# Fitting a helical minibinder to the loops of a C2 domain

The target, a C2 domain-containing protein from Pentapetalae, posed a problem of mixed chemistry. Its loops and strands set greasy side chains directly beside acidic and basic ones. A partner had to cover the nonpolar patches without stranding the polar groups that it took away from water.

Target sequence: MKVSQWRRGAVALSKTDHREMASGILEVVLVDCKGIREKEFLVKMNPYVVIRYGNQECKSSVAGGEGKKPVWNEKFTFNAEYPGGEDHKYKLTFHIMDKHKISDDVFVGETIIYVKDVVSLGVETGKAELRRGKYRVVLPDKTYAGEICVAVNFTSNV

Starting binder, 92 residues: NSSSKNGKGATPAERKAWKQIKKLKKKAKAPDATFVDIHDAISVLNAIAEEFPDNEDLVKQAIKLYKYAHKKRKRKMREAAEESEEGEEENQ

Folding the sequences together gives this model.
């Protein structure tokens, strides 16, 4: 009977206890938007954006008030894991809201960006990105109006 | 102080505001009103209250339009959500 045979049990224990989990930071840059509504006398929008990733939420400042297109140039960070849970769709959701002083704020429309490929590549290589791009805004009736400009960066935790 | 119902005796800006409220009301009440048309009707209250706070008649009309448009928006949002649920049931 050889002693080396009995020492293999330690290897089997380590195999059954590991789950591969990677994590990192998604950095979302919200640049601007345009073309959602035409400006008219007594009709203007004061937009801000609610950004969600999983159960995480951030809000931008309120842009506008001068007749120029809304500009934010704001950064937001989210924790991201790979692989995510079964309920996790790797979905960045941008809810565009119109800020009202006297009445309730109004939901204008949304943009959805799927970031699974960015996250999966970033955990392999350390970093990945979706360069600055324009994304259509979907209104509540599922028609399109205007666009937002967004960039996404992922940096893996070591 | 300078109230106006039908634009008589109103300033040029007040007359323009009356015309805009009528235009937005017509668009929001149309059977084919879009979410944009309804949103524009909702938003006019903030603009009127800011630019014409002392014009009671304009403010009252803006409040009326807001109430109508807000209710219509709630109905259309509910209808849009129900259509999505019905589509999912059909695919089952």

All structures and changes in binding described here were computed, and none was checked by experiment. Each mutant was built on the best design so far, called the reference, and compared with it. Swaps always refer to the binder.

## 1. Ala17Tyr + Glu50Gln

With Ala17Tyr + Glu50Gln, predicted binding went down. In helix 1, Tyr17 rested against the target's Phe41 and Leu42, which alanine had only grazed. In helix 2, however, the neutral Gln50 gave up the salt bridge to target Lys44, and the binder's Gln20 lost a hydrogen bond to the Phe41 backbone. The added packing apparently did not repay these polar losses.

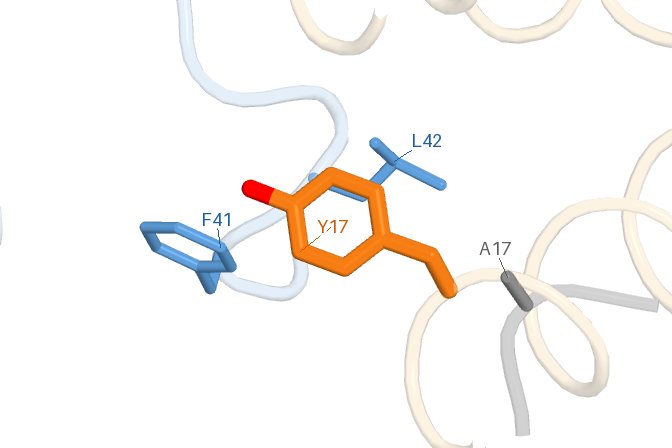
Ala17Tyr beside target Phe41 and Leu42, with the old side chain gray, the new one orange and target residues blue. Throughout, dashed lines are the polar contacts of just the one model drawn; only those that persist from model to model count as bonds in the text.

## 2. Phe35His + His39Glu

Grafting Phe35His + His39Glu onto the reference greatly loosened its modelled grip. In helix 2, Phe35 had lain against target Pro140 and Asp141, while His39 had hydrogen-bonded to target Arg37 and Asp98. The mutant could not be placed reliably, so its contacts were unknown. A carboxylate near Asp98 may have been repelled.

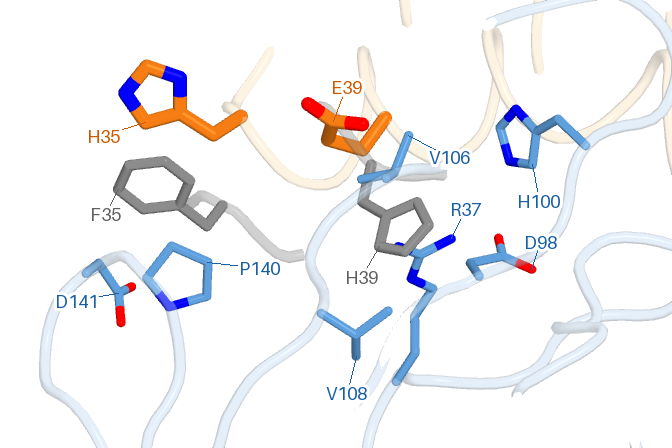
Phe35His + His39Glu with target Arg37, Asp98, Pro140 and Asp141.

## 3. Gln20His + Glu50Gln

Carrying Gln20His + Glu50Gln, the binder was predicted to bind far worse. Gln20 had hydrogen-bonded to the target's Glu40 and Phe41 backbone, whereas histidine merely leaned on that loop. Two salt bridges also disappeared, from binder Lys23 to target Glu40 and from position 50 to target Lys44, which suggested a cumulative loss of polar pairing.

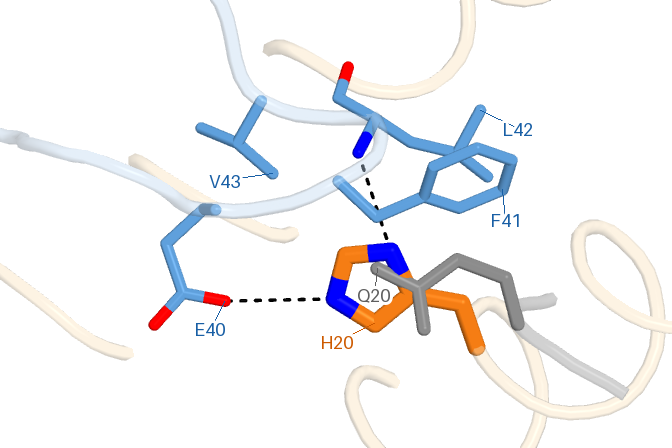
Gln20His beside target Glu40, Phe41 and Leu42.

## 4. Lys72His + Arg73Tyr

In computed binding, Lys72His + Arg73Tyr was an improvement, and it became the reference. Position 72 in helix 3 had no lasting contact before or after. Tyr73 did what arginine had done, packing against target Val106 and hydrogen-bonding to the Phe107 backbone, while binder Phe35 gained contact with target Val108 and Leu139. A neutral ring plausibly suited this nonpolar strand, although the swaps were not separated.

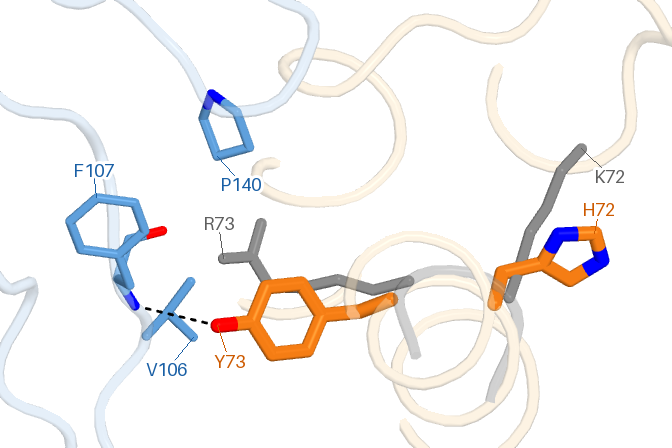
Lys72His + Arg73Tyr with target Val106, Phe107 and Pro140.

## 5. Trp18Tyr + Ala47Thr

Trp18Tyr + Ala47Thr hindered predicted binding. Neither ring at position 18 engaged the target. Thr47 kept alanine's contact with target Leu42 and added a hydrogen bond to its backbone, but binder Phe35 lost target Val108. The contacts did not clearly explain the decline, though threonine's branched side chain is less comfortable in a helix.

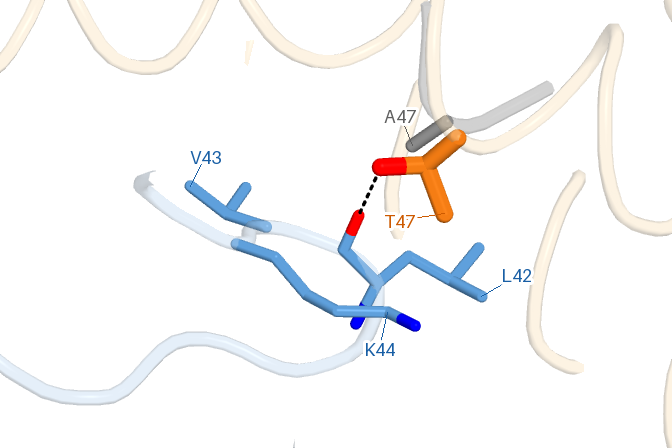
Ala47Thr beside target Leu42, Val43 and Lys44.

## 6. Pro12Lys + Trp18Tyr + Tyr66Leu

The Pro12Lys + Trp18Tyr + Tyr66Leu mutant looked like an improvement in the model, and all three swaps were carried into the new reference. Positions 12 and 18 made no steady contact, and Leu66 in helix 3 touched target Ser103 as tyrosine had.

The binder nevertheless shifted. Its Lys16 and Gln20 let go of the target's Glu40–Phe41 stretch, while its His39 reached target Met45 and its Ile42 settled against target His100 and Val106. Closer seating of helix 2 may have brought the gain, but no single swap could be credited.

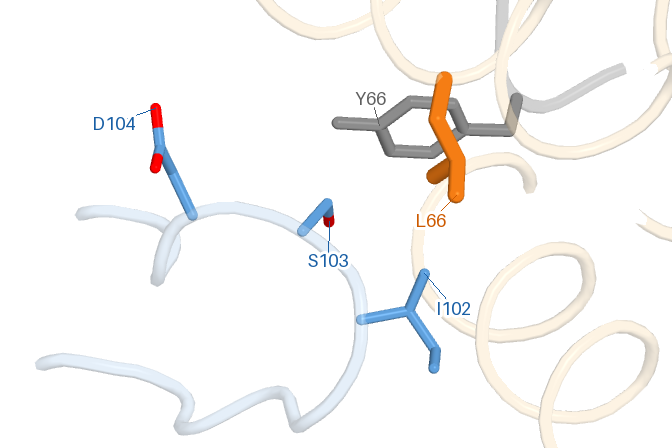
Tyr66Leu beside target Ile102, Ser103 and Asp104.

## 7. Ser43Val + Asn46His

Predicted binding fell with Ser43Val + Asn46His. In helix 2, the new valine traded serine's contact with target Val43 for Phe41 and Lys44. His46 hydrogen-bonded to target His100 and Ser103 but lacked asparagine's bond to the Ile102 backbone. Binder Ala49 and Glu50 also lost their packing on that loop, as if the bulkier residues had propped the helix away.

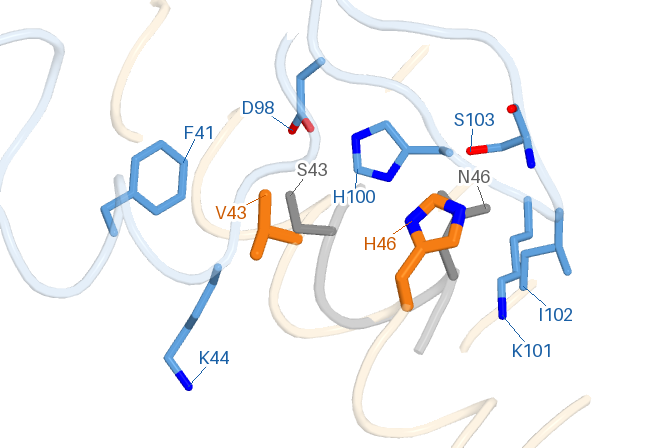
Ser43Val + Asn46His with target Phe41, Lys44, His100, Ile102 and Ser103.

## 8. Ile63Leu + Tyr73Leu

Adding Ile63Leu + Tyr73Leu weakened the modelled grip. Leu63 in helix 3 only brushed target Ile102, where isoleucine had packed. Leu73 still covered target Val106 but, having no hydroxyl, dropped the hydrogen bonds that Tyr73 by then made to Arg37 and the Phe107 backbone. Binder His39 lost its bonds to target Arg37 and Asp98 too, so a damaged polar network was a likely cause.

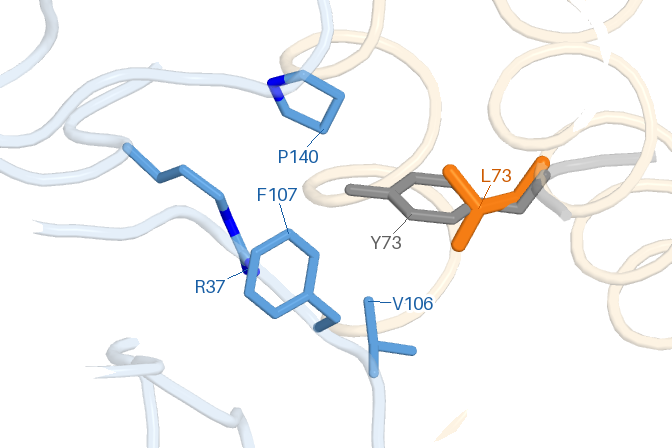
Tyr73Leu beside target Arg37, Val106 and Phe107.

## 9. Glu50Gln + Tyr73Val + Ala80Ile

With Glu50Gln + Tyr73Val + Ala80Ile, the binder was expected to bind much worse. Gln50 preserved the packing against target Lys101 and Ile102, and Ile80, formerly an alanine grazing target Pro140, met Asp141. The short Val73, however, lost all of tyrosine's contacts, probably the main cost. Binder Lys27 also came near the like charge of target Lys39.

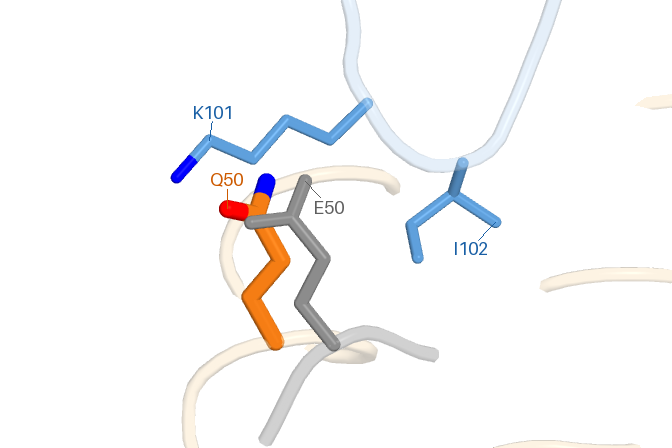
Glu50Gln beside target Lys101 and Ile102.

## 10. Asn46Gln + Glu50Asp + Lys74Glu

Asn46Gln + Glu50Asp + Lys74Glu was a step backward in predicted binding. Gln46 kept the bonds to the target's Ile102 and Ser103 backbone but missed the Ser103 side chain, and the shorter Asp50 scarcely reached target Lys101 and Ile102. Reversing the charge at position 74 in helix 3 broke a salt bridge to target Asp104, a plausible source of the loss.

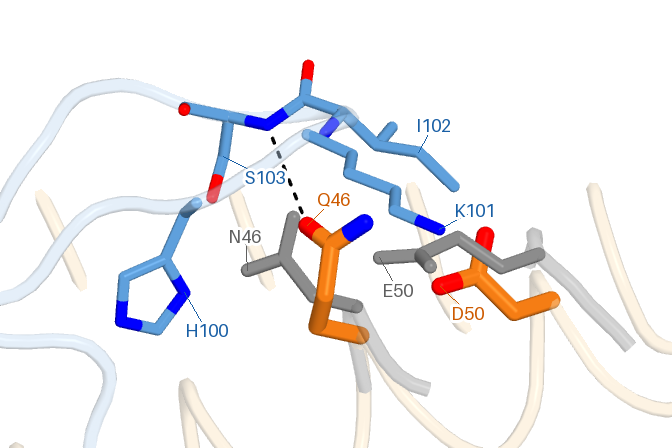
Asn46Gln + Glu50Asp with target His100, Lys101, Ile102 and Ser103.

## 11. Ile42Leu + Ser43Ile + Glu50Trp

Ile42Leu + Ser43Ile + Glu50Trp severely hindered computed binding. The new leucine kept target Val106 but lost His100, and the tryptophan kept target Lys101 but lost Ile102. Binder Ile43 left target Val43 to press on Arg37, Met45 and Asp98, and the pose shifted. Hydrocarbon placed against two charged groups may have denied them water without offering hydrogen bonds.

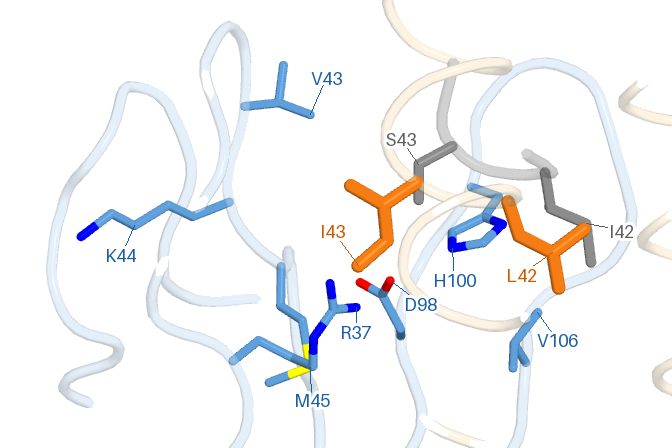
Ile42Leu + Ser43Ile with target Arg37, Met45, Asp98, His100 and Val106.

## 12. Asp40Ser + Ile42Thr + Glu50Arg

The Asp40Ser + Ile42Thr + Glu50Arg mutant looked like a major setback in the prediction, which gave no trustworthy arrangement of the complex. Asp40 had only skimmed the target's Phe41–Val43 stretch. Threonine probably offered target His100 and Val106 poorer cover than isoleucine, and arginine may have repelled target Lys101, where glutamate had packed.

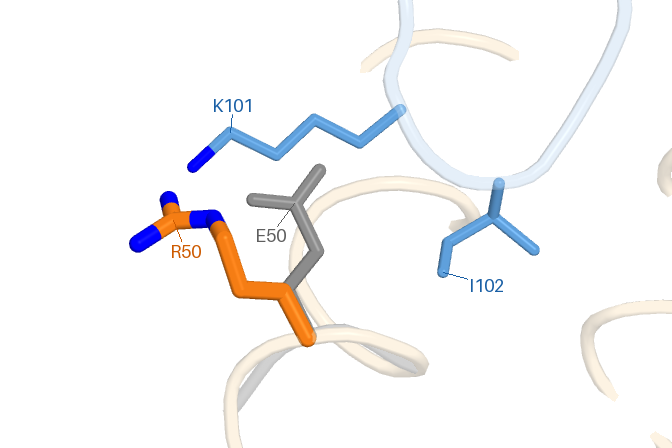
Glu50Arg, laid onto the earlier design's pose, beside target Lys101 and Ile102.

## 13. Ser43Asn + Asn46Asp

With Ser43Asn + Asn46Asp, predicted binding stayed about level, so the reference was kept. Asn43 exchanged contact with target Val43 for hydrogen bonds to Asp98 and His100. Asp46, shaped much like asparagine, retained the bonds to the target loop and added one to the Lys101 backbone. Binder Glu50 paired with target Lys101, while binder Ile63 lost Ile102. The new polar bonds perhaps only repaid the water they displaced.

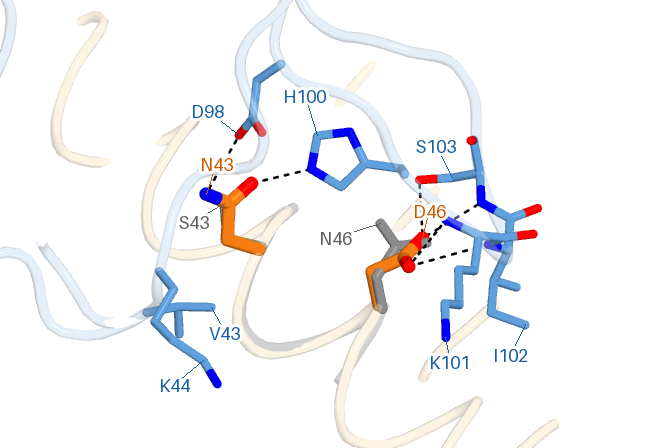
Ser43Asn + Asn46Asp with target Asp98, His100, Lys101, Ile102 and Ser103.

## 14. Ile63Met + Leu66Ser

Introducing Ile63Met + Leu66Ser left the modelled grip essentially unchanged, and neither swap was kept. Methionine took over the packing against target Ile102, while the small serine hardly met target Ser103. Binder Ile42, Ala49 and His70 each shed a contact with the same loop, so this edge of the interface seemed forgiving.

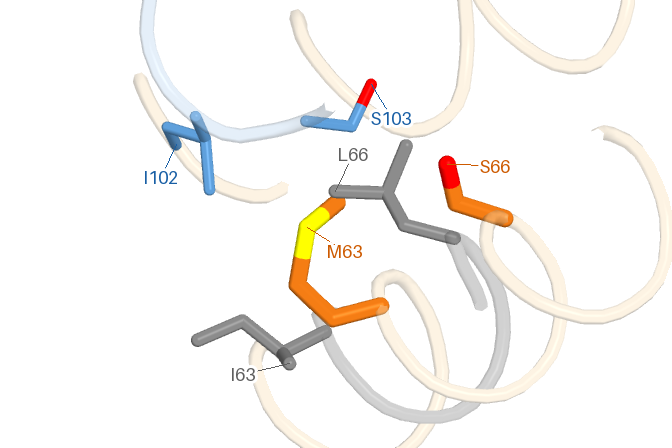
Ile63Met + Leu66Ser with target Ile102 and Ser103.

## 15. Glu50Asp + Ile63Thr

Carrying Glu50Asp + Ile63Thr, the binder was predicted to bind much like the reference, which stayed in place. Asp50 replaced glutamate's packing with a salt bridge to target Lys101, and Thr63 lost touch with target Ile102. Binder Ser43 left target Val43 and hydrogen-bonded to Arg37. Polar gains may have offset the lost packing.

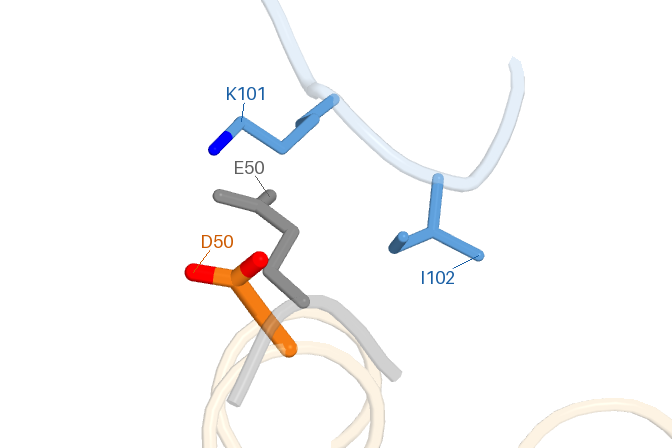
Glu50Asp beside target Lys101 and Ile102.

## 16. His39Asn + Ser43Ile + His70Arg

In computed binding, His39Asn + Ser43Ile + His70Arg was a long step backward. Asn39 hydrogen-bonded to the target's Arg37 and Phe107 backbone but gave up the Asp98 bond and all of histidine's packing. Ile43 moved to target Met45 and Val108. Arg70 in helix 3 kept histidine's contacts with target Ser103 and Asp104 and added a backbone bond. The pose shifted, and the new bonds apparently could not replace the ring at position 39.

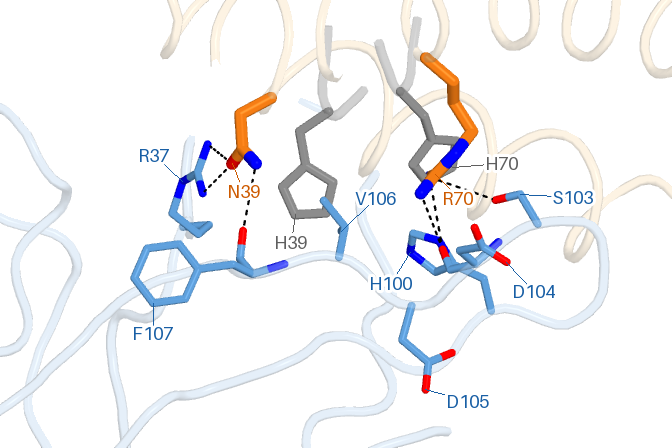
His39Asn + His70Arg with target Arg37, Ser103, Asp104, Val106 and Phe107.

## 17. Val36Arg + Leu66His

Val36Arg + Leu66His strongly hindered predicted binding. In helix 2, Val36 had just grazed target Arg37, whereas arginine reached the backbone of target Gly35 and Ile36 and lay against Glu38. His66 largely lost target Ser103. The binder moved, regaining helix 1 contacts with target Phe41, but its Ile42 left His100 and its Asn46 lost the Ser103 backbone bond. Peripheral gains seemingly came at the centre's expense.

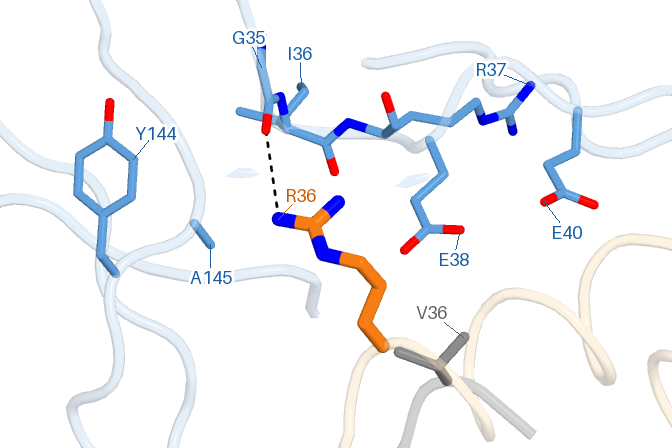
Val36Arg beside target Gly35, Ile36, Arg37 and Glu38.

## 18. Phe35Leu + Asn46His

The Phe35Leu + Asn46His mutant looked far weaker in the model. Leu35 touched target Leu139 and Asp141 but not Pro140, where the aromatic ring had rested. His46 bonded to the target's Lys101 and Ile102 backbone but no longer to Ser103. As the pose shifted, binder His39 lost target Asp98 and Met45, suggesting that the swaps had unseated helix 2.

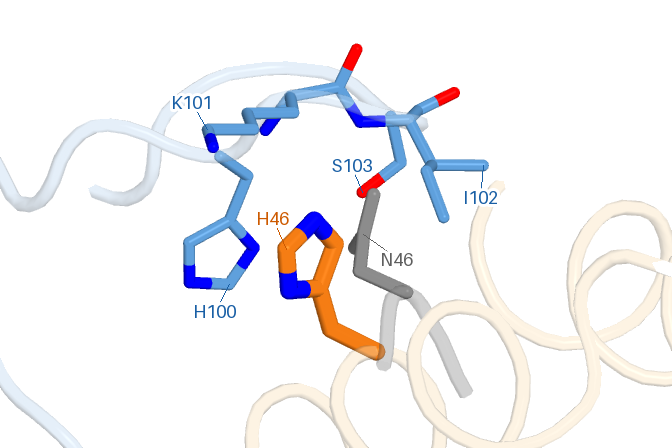
Asn46His beside target His100, Lys101, Ile102 and Ser103.

## The final design and what the target favored

The best design was mutant 6, which carried Pro12Lys + Trp18Tyr + Tyr66Leu + Lys72His + Arg73Tyr. Its interface was modelled with confidence, and it was predicted to bind far better than the starting binder.

Final sequence: NSSSKNGKGATKAERKAYKQIKKLKKKAKAPDATFVDIHDAISVLNAIAEEFPDNEDLVKQAIKLLKYAHKHYKRKMREAAEESEEGEEENQ

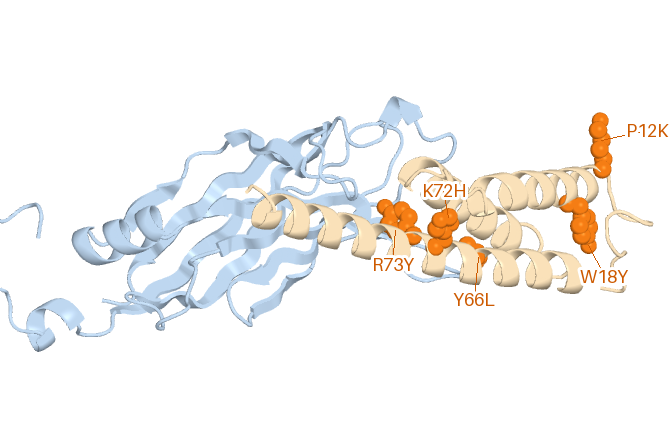
The final complex, with the target pale blue, the binder pale orange and side chains that differ from the start as orange spheres.

Because the swaps came in groups, preferences at single positions remained inferences. The predictions favored an interface carried by helices 2 and 3. In helix 2, they favored an aromatic Phe35 against target Pro140, His39 bridging target Arg37 and Asp98, and Ile42 over target His100 and Val106. Positions 43 and 46 suited small polar side chains, with asparagine or aspartate at 46 bonding to the target's Ile102–Ser103 backbone. An acid at position 50 suited nearby target Lys101.

In helix 3, the predictions favored Tyr73, which both covered target Val106 and made hydrogen bonds, along with His70 at target Ser103 and a positive Lys74 opposite target Asp104. Positions 63 and 66 tolerated some variation. They disfavored combinations that replaced Phe35 or His39, put valine or isoleucine at 43, enlarged 46, made 73 aliphatic or reversed the charge at 50 or 74, as well as those that won outlying contacts while unseating helix 2.